Biochemist: This site mixes charged and polar side chains with exposed hydrophobic ones, so a binder has to cover the greasy parts without stranding polar groups away from water. The target is a thiamine phosphate synthase/TenI domain-containing protein from Pedobacter, possibly just one domain of it, and the binder is an 81-residue minibinder.

The target sequence is: MNVIVIANPAIIDNESNKINQLFESGLDIFHLRKDSCTSAYCKQLISEIDEVYHDRIALHQYHELTDYFGIKRLHYKEEHRKQLQEAKTMFNLKGTVLSTSIHQLEEVNNLQGFDYTFFGPVFNSISKPGYAGVLNQDFKLPQRLNSTKLIALGGIDAENAETLHSMGFDGVALLGFIWNDPSKAIRNFKSIQERC

The starting binder is: SVAERATATIPGAIRYLQHIFVTAHDKPPLSDYAERALALLMHFVETRDEEYLRREGAKLVAEFERAEAEETRRAERRMRQ

The two are predicted to dock like this:
Amino acid sequence: MNVIVIANPAIIDNESNKINQLFESGLDIFHLRKDSCTSAYCKQLISEIDEVYHDRIALHQYHELTDYFGIKRLHYKEEHRKQLQEAKTMFNLKGTVLSTSIHQLEEVNNLQGFDYTFFGPVFNSISKPGYAGVLNQDFKLPQRLNSTKLIALGGIDAENAETLHSMGFDGVALLGFIWNDPSKAIRNFKSIQERC
Amino acid sequence: SVAERATATIPGAIRYLQHIFVTAHDKPPLSDYAERALALLMHFVETRDEEYLRREGAKLVAEFERAEAEETRRAERRMRQ
Repeated sequence: MNVIVIANPAIIDNESNKINQLFESGLDIFHLRKDSCTSAYCKQLISEIDEVYHDRIALHQYHELTDYFGIKRLHYKEEHRKQLQEAKTMFNLKGTVLSTSIHQLEEVNNLQGFDYTFFGPVFNSISKPGYAGVLNQDFKLPQRLNSTKLIALGGIDAENAETLHSMGFDGVALLGFIWNDPSKAIRNFKSIQERC
Repeated sequence: SVAERATATIPGAIRYLQHIFVTAHDKPPLSDYAERALALLMHFVETRDEEYLRREGAKLVAEFERAEAEETRRAERRMRQ
């Protein structure tokens, strides 16, 4: 099962070192996303990540930086993807890997050309109390009409990650489990790998 | 610049115009640039005129970067007051 790590929304001291360590520990894909950062901050952060890992970074912002670093993975948040699709200006360029997000599972079948999508929150968020996850015993994945992979996001930890594979998810994305205590990021990542 | 390198190729121009559209479309006064970016992308869908896209895209990108920098400076001044 695929394991993805999404950047903390807020800037974290020395996060480039943690990201390199995650890759050294076997991380497949890192999603670079920030609530507020400059293009210069993003360029500096990527430049501090070992070049051998750059083809495994997905950009949520500053998509124009792809040519600068040879990055080929682009993420479109749900609202932006829908706007570009409605305007018929969503291009899938040769050699790029596209990802997006959905909050309604039925929408997975409208994602032709996307290699994977996040869906969540699947469990209750530790960092957003009162924001309930959508999974329960009656939960059922829709019939899939394309090859877009479905990646679970939200409230995932070492105790619940394995359940998601048995439910039919193709992978998991980690955010708070990694970054709520950055001193434990690598240990917590490895605990997921051991169970997946 | 990153903008100059990005708009030198058709893929780069498309990505930058998409970036302008998705980041500014609901944020006046920058939303004017987002509408112009969308118009250029739609024009390219219809005509596949690469020279036009690169030329007009580069102009729009340069204008947008100046406007975005000005909005950032205004926001910083407001925070200090």

Structural biologist: Every structure and outcome here is a computed prediction, not a measurement. Each design is made from the best design so far and compared with it, and only improvements carry forward.

Biochemist: Binder L41, in helix 3, rests against target T89. Could L to I at position 41 cost the binder some of its grip?

Structural biologist: Yes, the predicted grip loosens, and the binder cannot be placed reliably. Isoleucine branches nearer the backbone, which may suit this helical position less well.

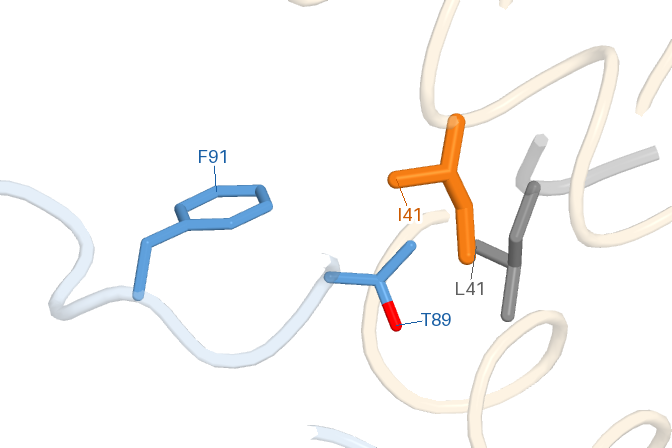
L to I at binder position 41 near target T89 and F91, with the old side chain gray, the new one orange and target residues blue. Each close-up shows one of several predicted models, with close polar atoms joined by dashes; the description keeps to bonds found in a majority of the models.

Biochemist: Binder R5, in helix 1, touches target Y68 and lies near the like charge of target K43. Is a design with R to S at position 5 and L to F at position 41 worse at binding than the start?

Structural biologist: Yes, it is predicted to be worse, again with no dependable placement. The ring may be too bulky beside target T89, but the two mutations' effects cannot be separated.

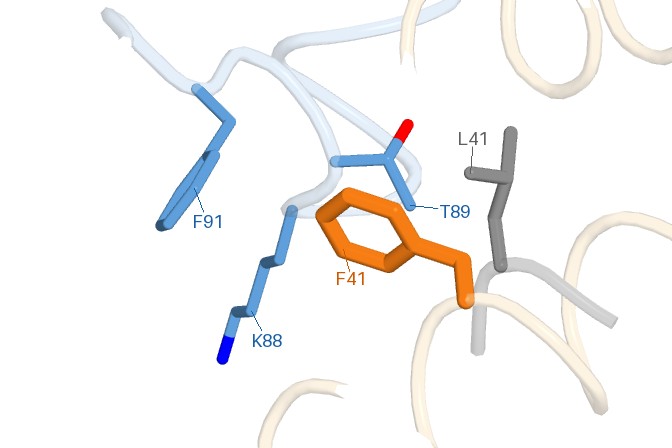
L to F at binder position 41, with target K88, T89 and F91.

Biochemist: Binder loop residue K27 has no lasting target contact, while M42 in helix 3 meets target T89. Do K to I at position 27 and M to Y at position 42 weaken the interaction?

Structural biologist: No, the modelled interaction tightens, and both mutations carry forward. Binder I27 still has no steady partner, while Y42 lies against target A87. Binder Q18 moves its hydrogen bond from the backbone of target T89 to that of F91, and binder V22 and H25 gain contacts with target H63 and E79, respectively. Helix 2 may be seated better, though neither mutation can take sole credit.

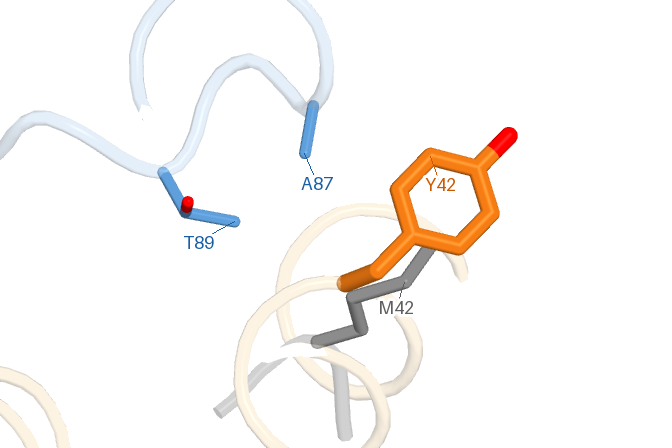
M to Y at binder position 42, with target A87 and T89.

Biochemist: Binder E68, in helix 4, sits near another acid, target E64. With E to D at position 68, what happens to binding?

Structural biologist: Predicted binding decreases. The like charges remain close, and binder V45 loses touch with target T89. Aspartate is a poorer helix former, so it may unsettle the helix without relieving the repulsion.

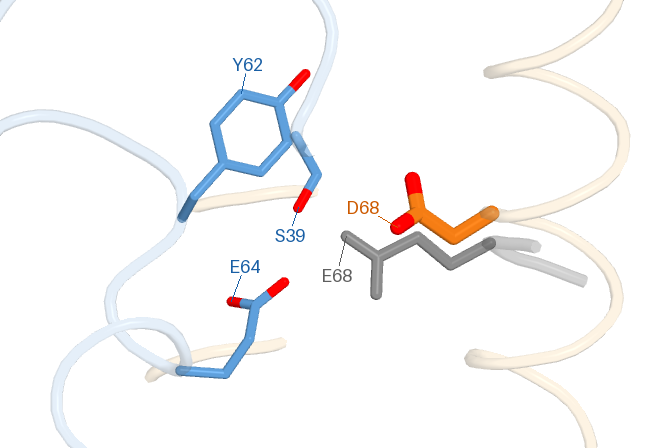
E to D at binder position 68, with target S39, Y62 and E64.

Biochemist: Binder H19, in helix 2, leans on target H63 and E64. Could H to L at position 19 loosen the grip?

Structural biologist: Yes, the computed grip loosens. Leucine keeps both contacts, binder R15 gains a hydrogen bond to target T66, and binder D26 reaches target Q61 and the Y62 backbone. However, D26 loses its salt bridge to target K77, and binder H25 lets go of target E79 and Q83. A purely hydrophobic side chain may be a poor match for these polar surroundings.

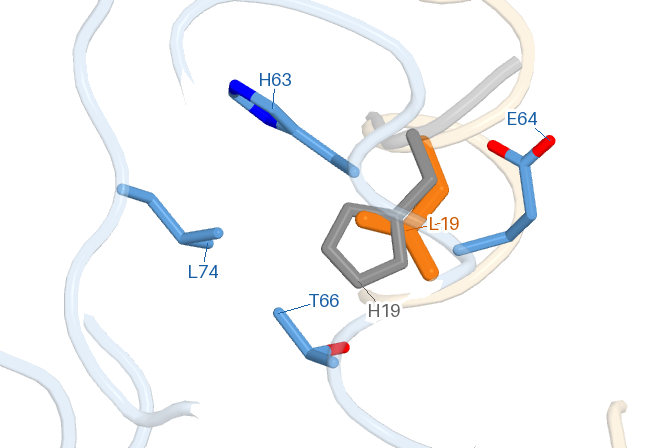
H to L at binder position 19, with target H63, E64, T66 and L74.

Biochemist: Binder loop residue D26 has that salt bridge and a hydrogen bond to target H80. Is a design with D to E at position 26 and E to D at position 68 worse than the best design so far?

Structural biologist: Yes, predicted binding is far worse. Binder E26 keeps the salt bridge but touches target H80 without hydrogen bonding, and binder D68 stays near target E64. Binder H25 and V45 lose target E79 and F91, respectively. The drop exceeds that of the position 68 mutation alone, suggesting that the longer acid fits poorly at 26.

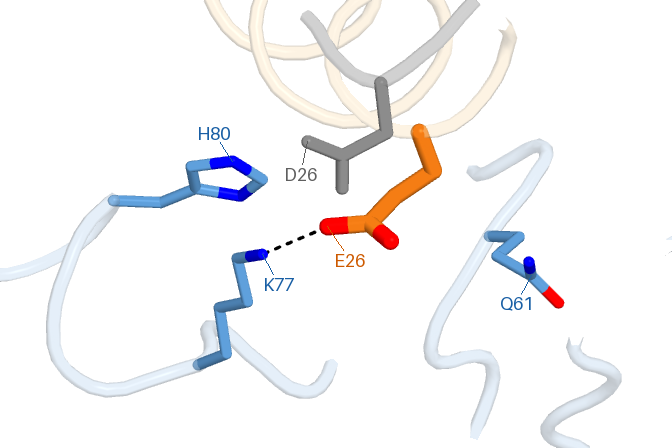
D to E at binder position 26, with target Q61, K77 and H80.

Biochemist: Binder H19 and E68 both neighbor target E64. Do H to N at position 19 and E to A at position 68 weaken the interaction?

Structural biologist: No, the modelled interaction is essentially unaffected. Binder N19 touches only target H63, and binder A68 has no regular partner. Both mutations may be harmless, or removing a repulsion may offset a lost contact.

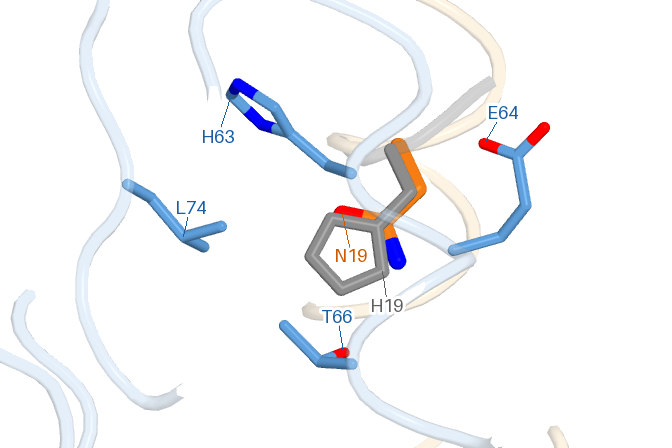
H to N at binder position 19, with target H63, E64, T66 and L74.

Biochemist: Binder I14, in helix 2, presses on target F91, while binder M79, in helix 4, makes no consistent contact. What happens with I to V at position 14 and M to Y at position 79?

Structural biologist: Binding is expected to decrease. Binder V14 still meets target F91, and binder Y79 finds no partner. Valine may cover the ring less fully, but either mutation could be responsible.

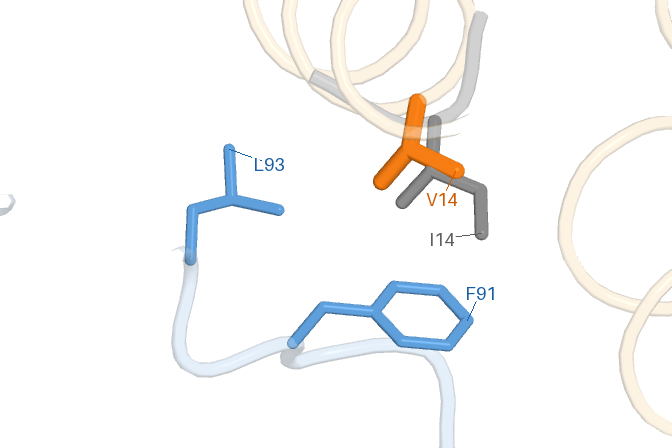
I to V at binder position 14, with target F91 and L93.

Biochemist: Back to binder H19, against target H63 and E64. Could H to R at position 19 cost some grip?

Structural biologist: No, the predicted grip stays as before. Arginine keeps those contacts, adding a hydrogen bond to target T66 and a salt bridge to target D67. Binder D26 touches target Q61, and binder H25 and D26 suffer the same losses as with leucine. Those losses alone therefore don't decide the outcome, and arginine's new polar bonds may compensate.

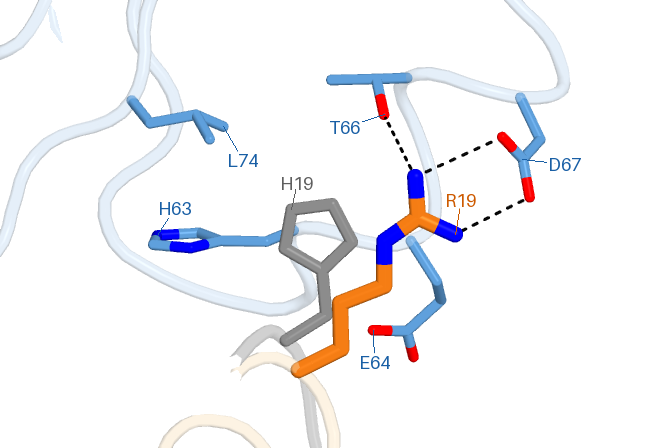
H to R at binder position 19, with target H63, E64, T66 and D67.

Biochemist: Binder H25, in helix 2, lies against target E79 and H80 and hydrogen bonds to target H80 and Q83. Does H to T at position 25 weaken the interaction?

Structural biologist: Yes, it weakens the computed interaction. Threonine merely touches target H80, and binder Q18 switches back from the target F91 backbone to that of T89. Threonine is probably too short to replace the ring's hydrogen bonds.

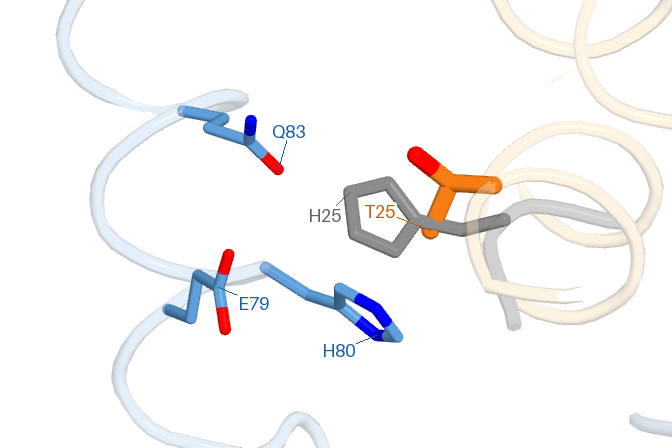
H to T at binder position 25, with target E79, H80 and Q83.

Biochemist: Binder E76, in helix 4, only grazes target T38. What does E to L at position 76 do to binding?

Structural biologist: Predicted binding falls sharply, and no trustworthy bound arrangement emerges. So faint a contact doesn't explain so large a loss.

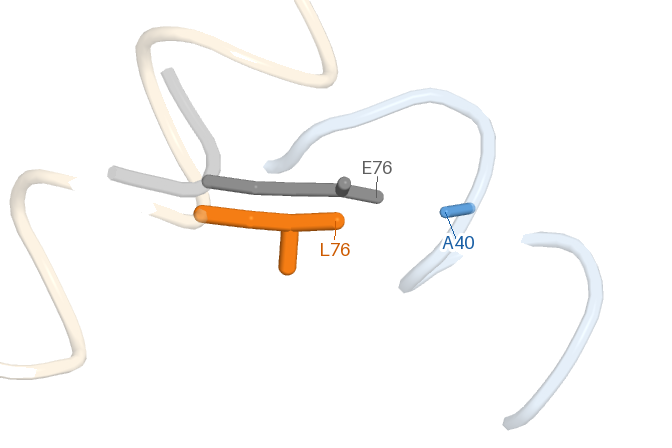
E to L at binder position 76, with target A40.

Biochemist: Neither E76 nor M79 of the binder has much contact with the target. Could E to M at position 76 with M to Y at position 79 cost some grip?

Structural biologist: Yes, the modelled grip loosens greatly. Neither new residue holds the target, and the binder shifts. Its V2, R5 and R15 gain contacts, while its Q18, H19 and F21 lose links to target F91, E64 and H80, respectively. Perhaps position 76 needs a polar side chain, though the second mutation clouds that inference.

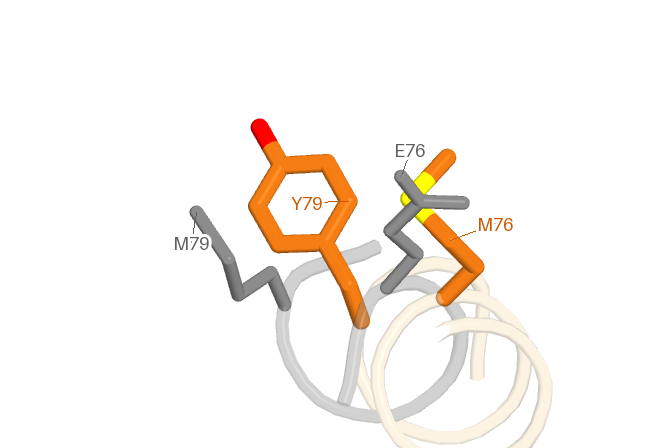
E to M at binder position 76 and M to Y at position 79, with the old binder laid onto the new pose and no target residue close enough to draw.

Biochemist: Binder L38, in helix 3, touches target A87. Is the design with L to Y at position 38 worse at binding than the best design so far?

Structural biologist: Yes, it is predicted to be far worse. Tyrosine still touches target A87, but the binder shifts, gaining helix 1 contacts and losing the same helix 2 contacts as in the previous design. The ring may be too large for this space.

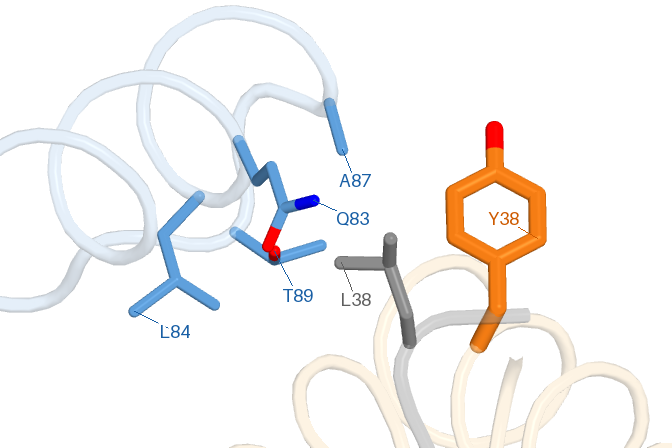
L to Y at binder position 38, with target Q83, L84, A87 and T89.

Biochemist: Binder Q18, in helix 2, rests on target F91 and hydrogen bonds to its backbone. Does Q to L at position 18 weaken the interaction?

Structural biologist: No, the predicted interaction tightens greatly, and this mutation carries forward. Leucine gives up the hydrogen bond and nestles against target L84 and L93. Binder R15 gains a hydrogen bond to target T66, while binder V45 loses target T89. Burying a hydrocarbon among leucines probably pays better than burying an amide, which must shed its water.

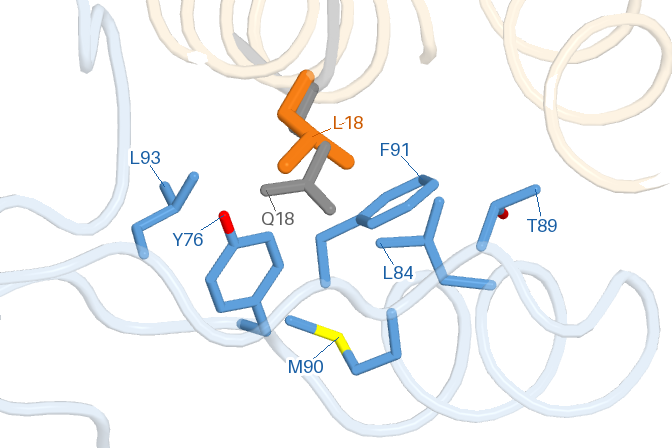
Q to L at binder position 18, with target Y76, L84, F91 and L93.

Biochemist: Binder E76 now brushes target T38 and A40. What happens with E to Q at position 76?

Structural biologist: Computed binding stays put. Glutamine has no steady contact, binder I14 gains target L93, and binder T23 loses its hydrogen bond to target E64. Given the leucine and methionine designs, polarity may matter more here than charge.

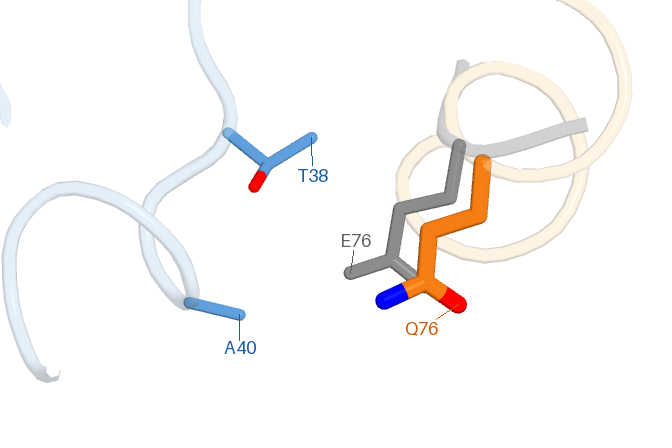
E to Q at binder position 76, with target T38 and A40.

Biochemist: Binder L41 now lies against target T89 and F91. Could L to M at position 41 loosen the grip?

Structural biologist: No, the predicted grip stays as before, and methionine keeps both contacts. Its flexible chain may adapt where isoleucine or phenylalanine cannot.

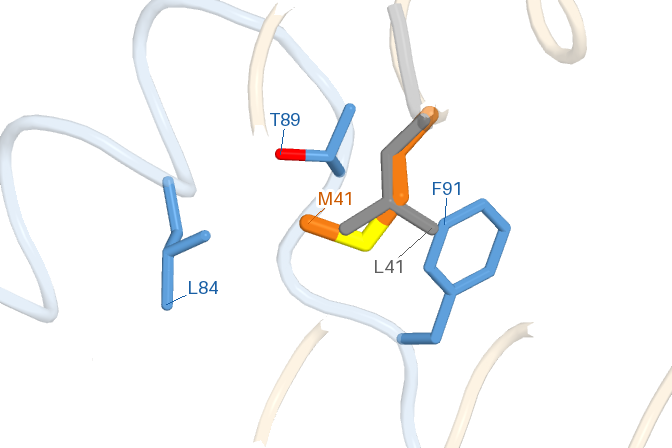
L to M at binder position 41, with target L84, T89 and F91.

Biochemist: Binder D26 still bonds to target K77 and H80, near the like charge of target E79, and binder I27 skims target Y62. Is a design with D to E at position 26 and I to E at position 27 worse at binding?

Structural biologist: Yes, far worse in the prediction, with the binder's position left uncertain. Lengthening one acid and adding another near target E79 may disturb the loop, but neither mutation is isolated.

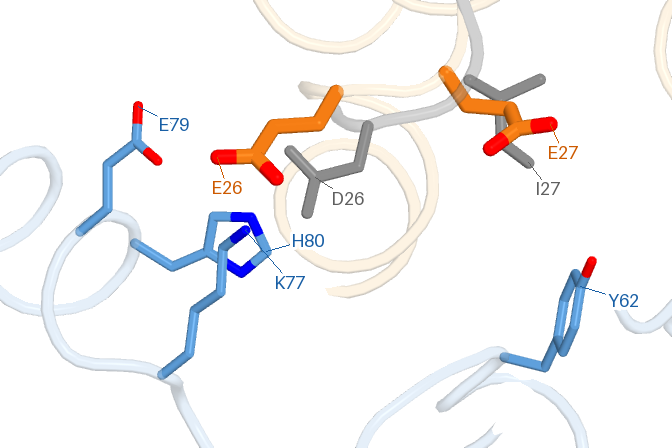
D to E at binder position 26 and I to E at position 27, laid onto the earlier design's pose, with target Y62, K77, E79 and H80.

Biochemist: Does D to L at position 26, removing the charge beside target K77 and E79, weaken the interaction?

Structural biologist: Yes, the modelled interaction weakens greatly. Leucine touches target Q61, with no salt bridge or hydrogen bond. Binder H25 loses target E79 and its hydrogen bond to H80, and binder R15 loses target T66, although binder I14 gains target L93. Aspartate's polar bonds apparently outweigh the nearby repulsion.

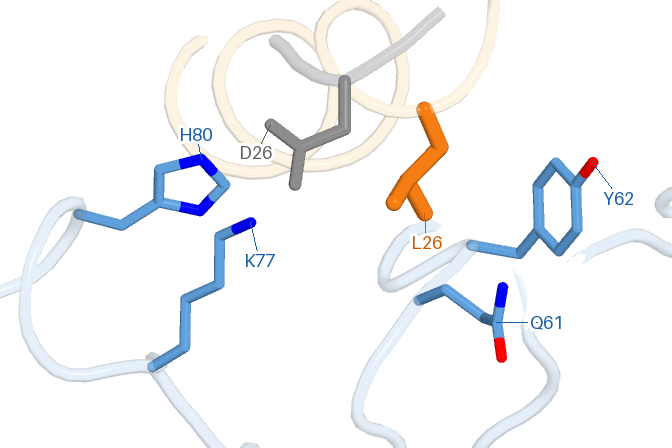
D to L at binder position 26, with target Q61, Y62, K77 and H80.

Biochemist: Which design is best overall?

Structural biologist: The one with Q to L at position 18, K to I at position 27 and M to Y at position 42. It is predicted to bind far better than the start, with a confidently modelled interface.

Its sequence is: SVAERATATIPGAIRYLLHIFVTAHDIPPLSDYAERALALLYHFVETRDEEYLRREGAKLVAEFERAEAEETRRAERRMRQ

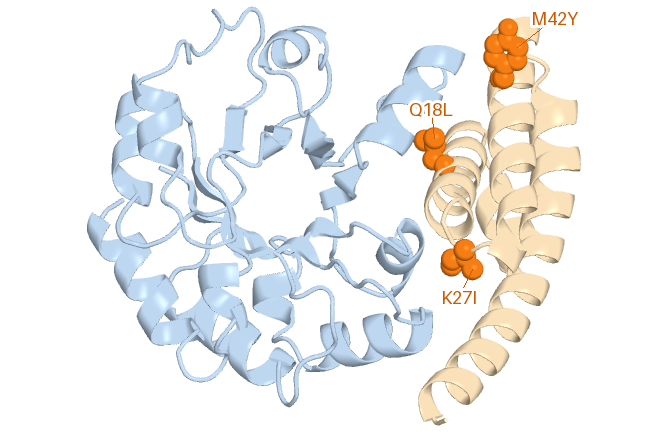
The whole final complex, with the target pale blue, the binder pale orange and side chains that differ from the start as orange spheres.

Biochemist: So what does this target want from a binder?

Structural biologist: The predictions favor an interface carried by binder helix 2, with a hydrophobic face. Binder L18 meets target L84 and L93, flanked by binder I14, F21 and V22. From helix 3, binder Y42 covers target A87, while binder V45 and leucine or methionine at 41 cover target F91.

Beside that patch, they favor polar side chains of the right reach: binder D26 for target K77 and H80, binder H25 for target H80 and Q83, and binder R15 for target T66 and D67. Histidine or arginine suits binder position 19, and glutamate or glutamine suits 76.

They disfavor leucine at binder positions 19, 26 and 76, threonine at 25, tyrosine at 38, isoleucine at 41 and aspartate at 68. Glutamate at 26 also looks costly, though it appears only alongside other mutations.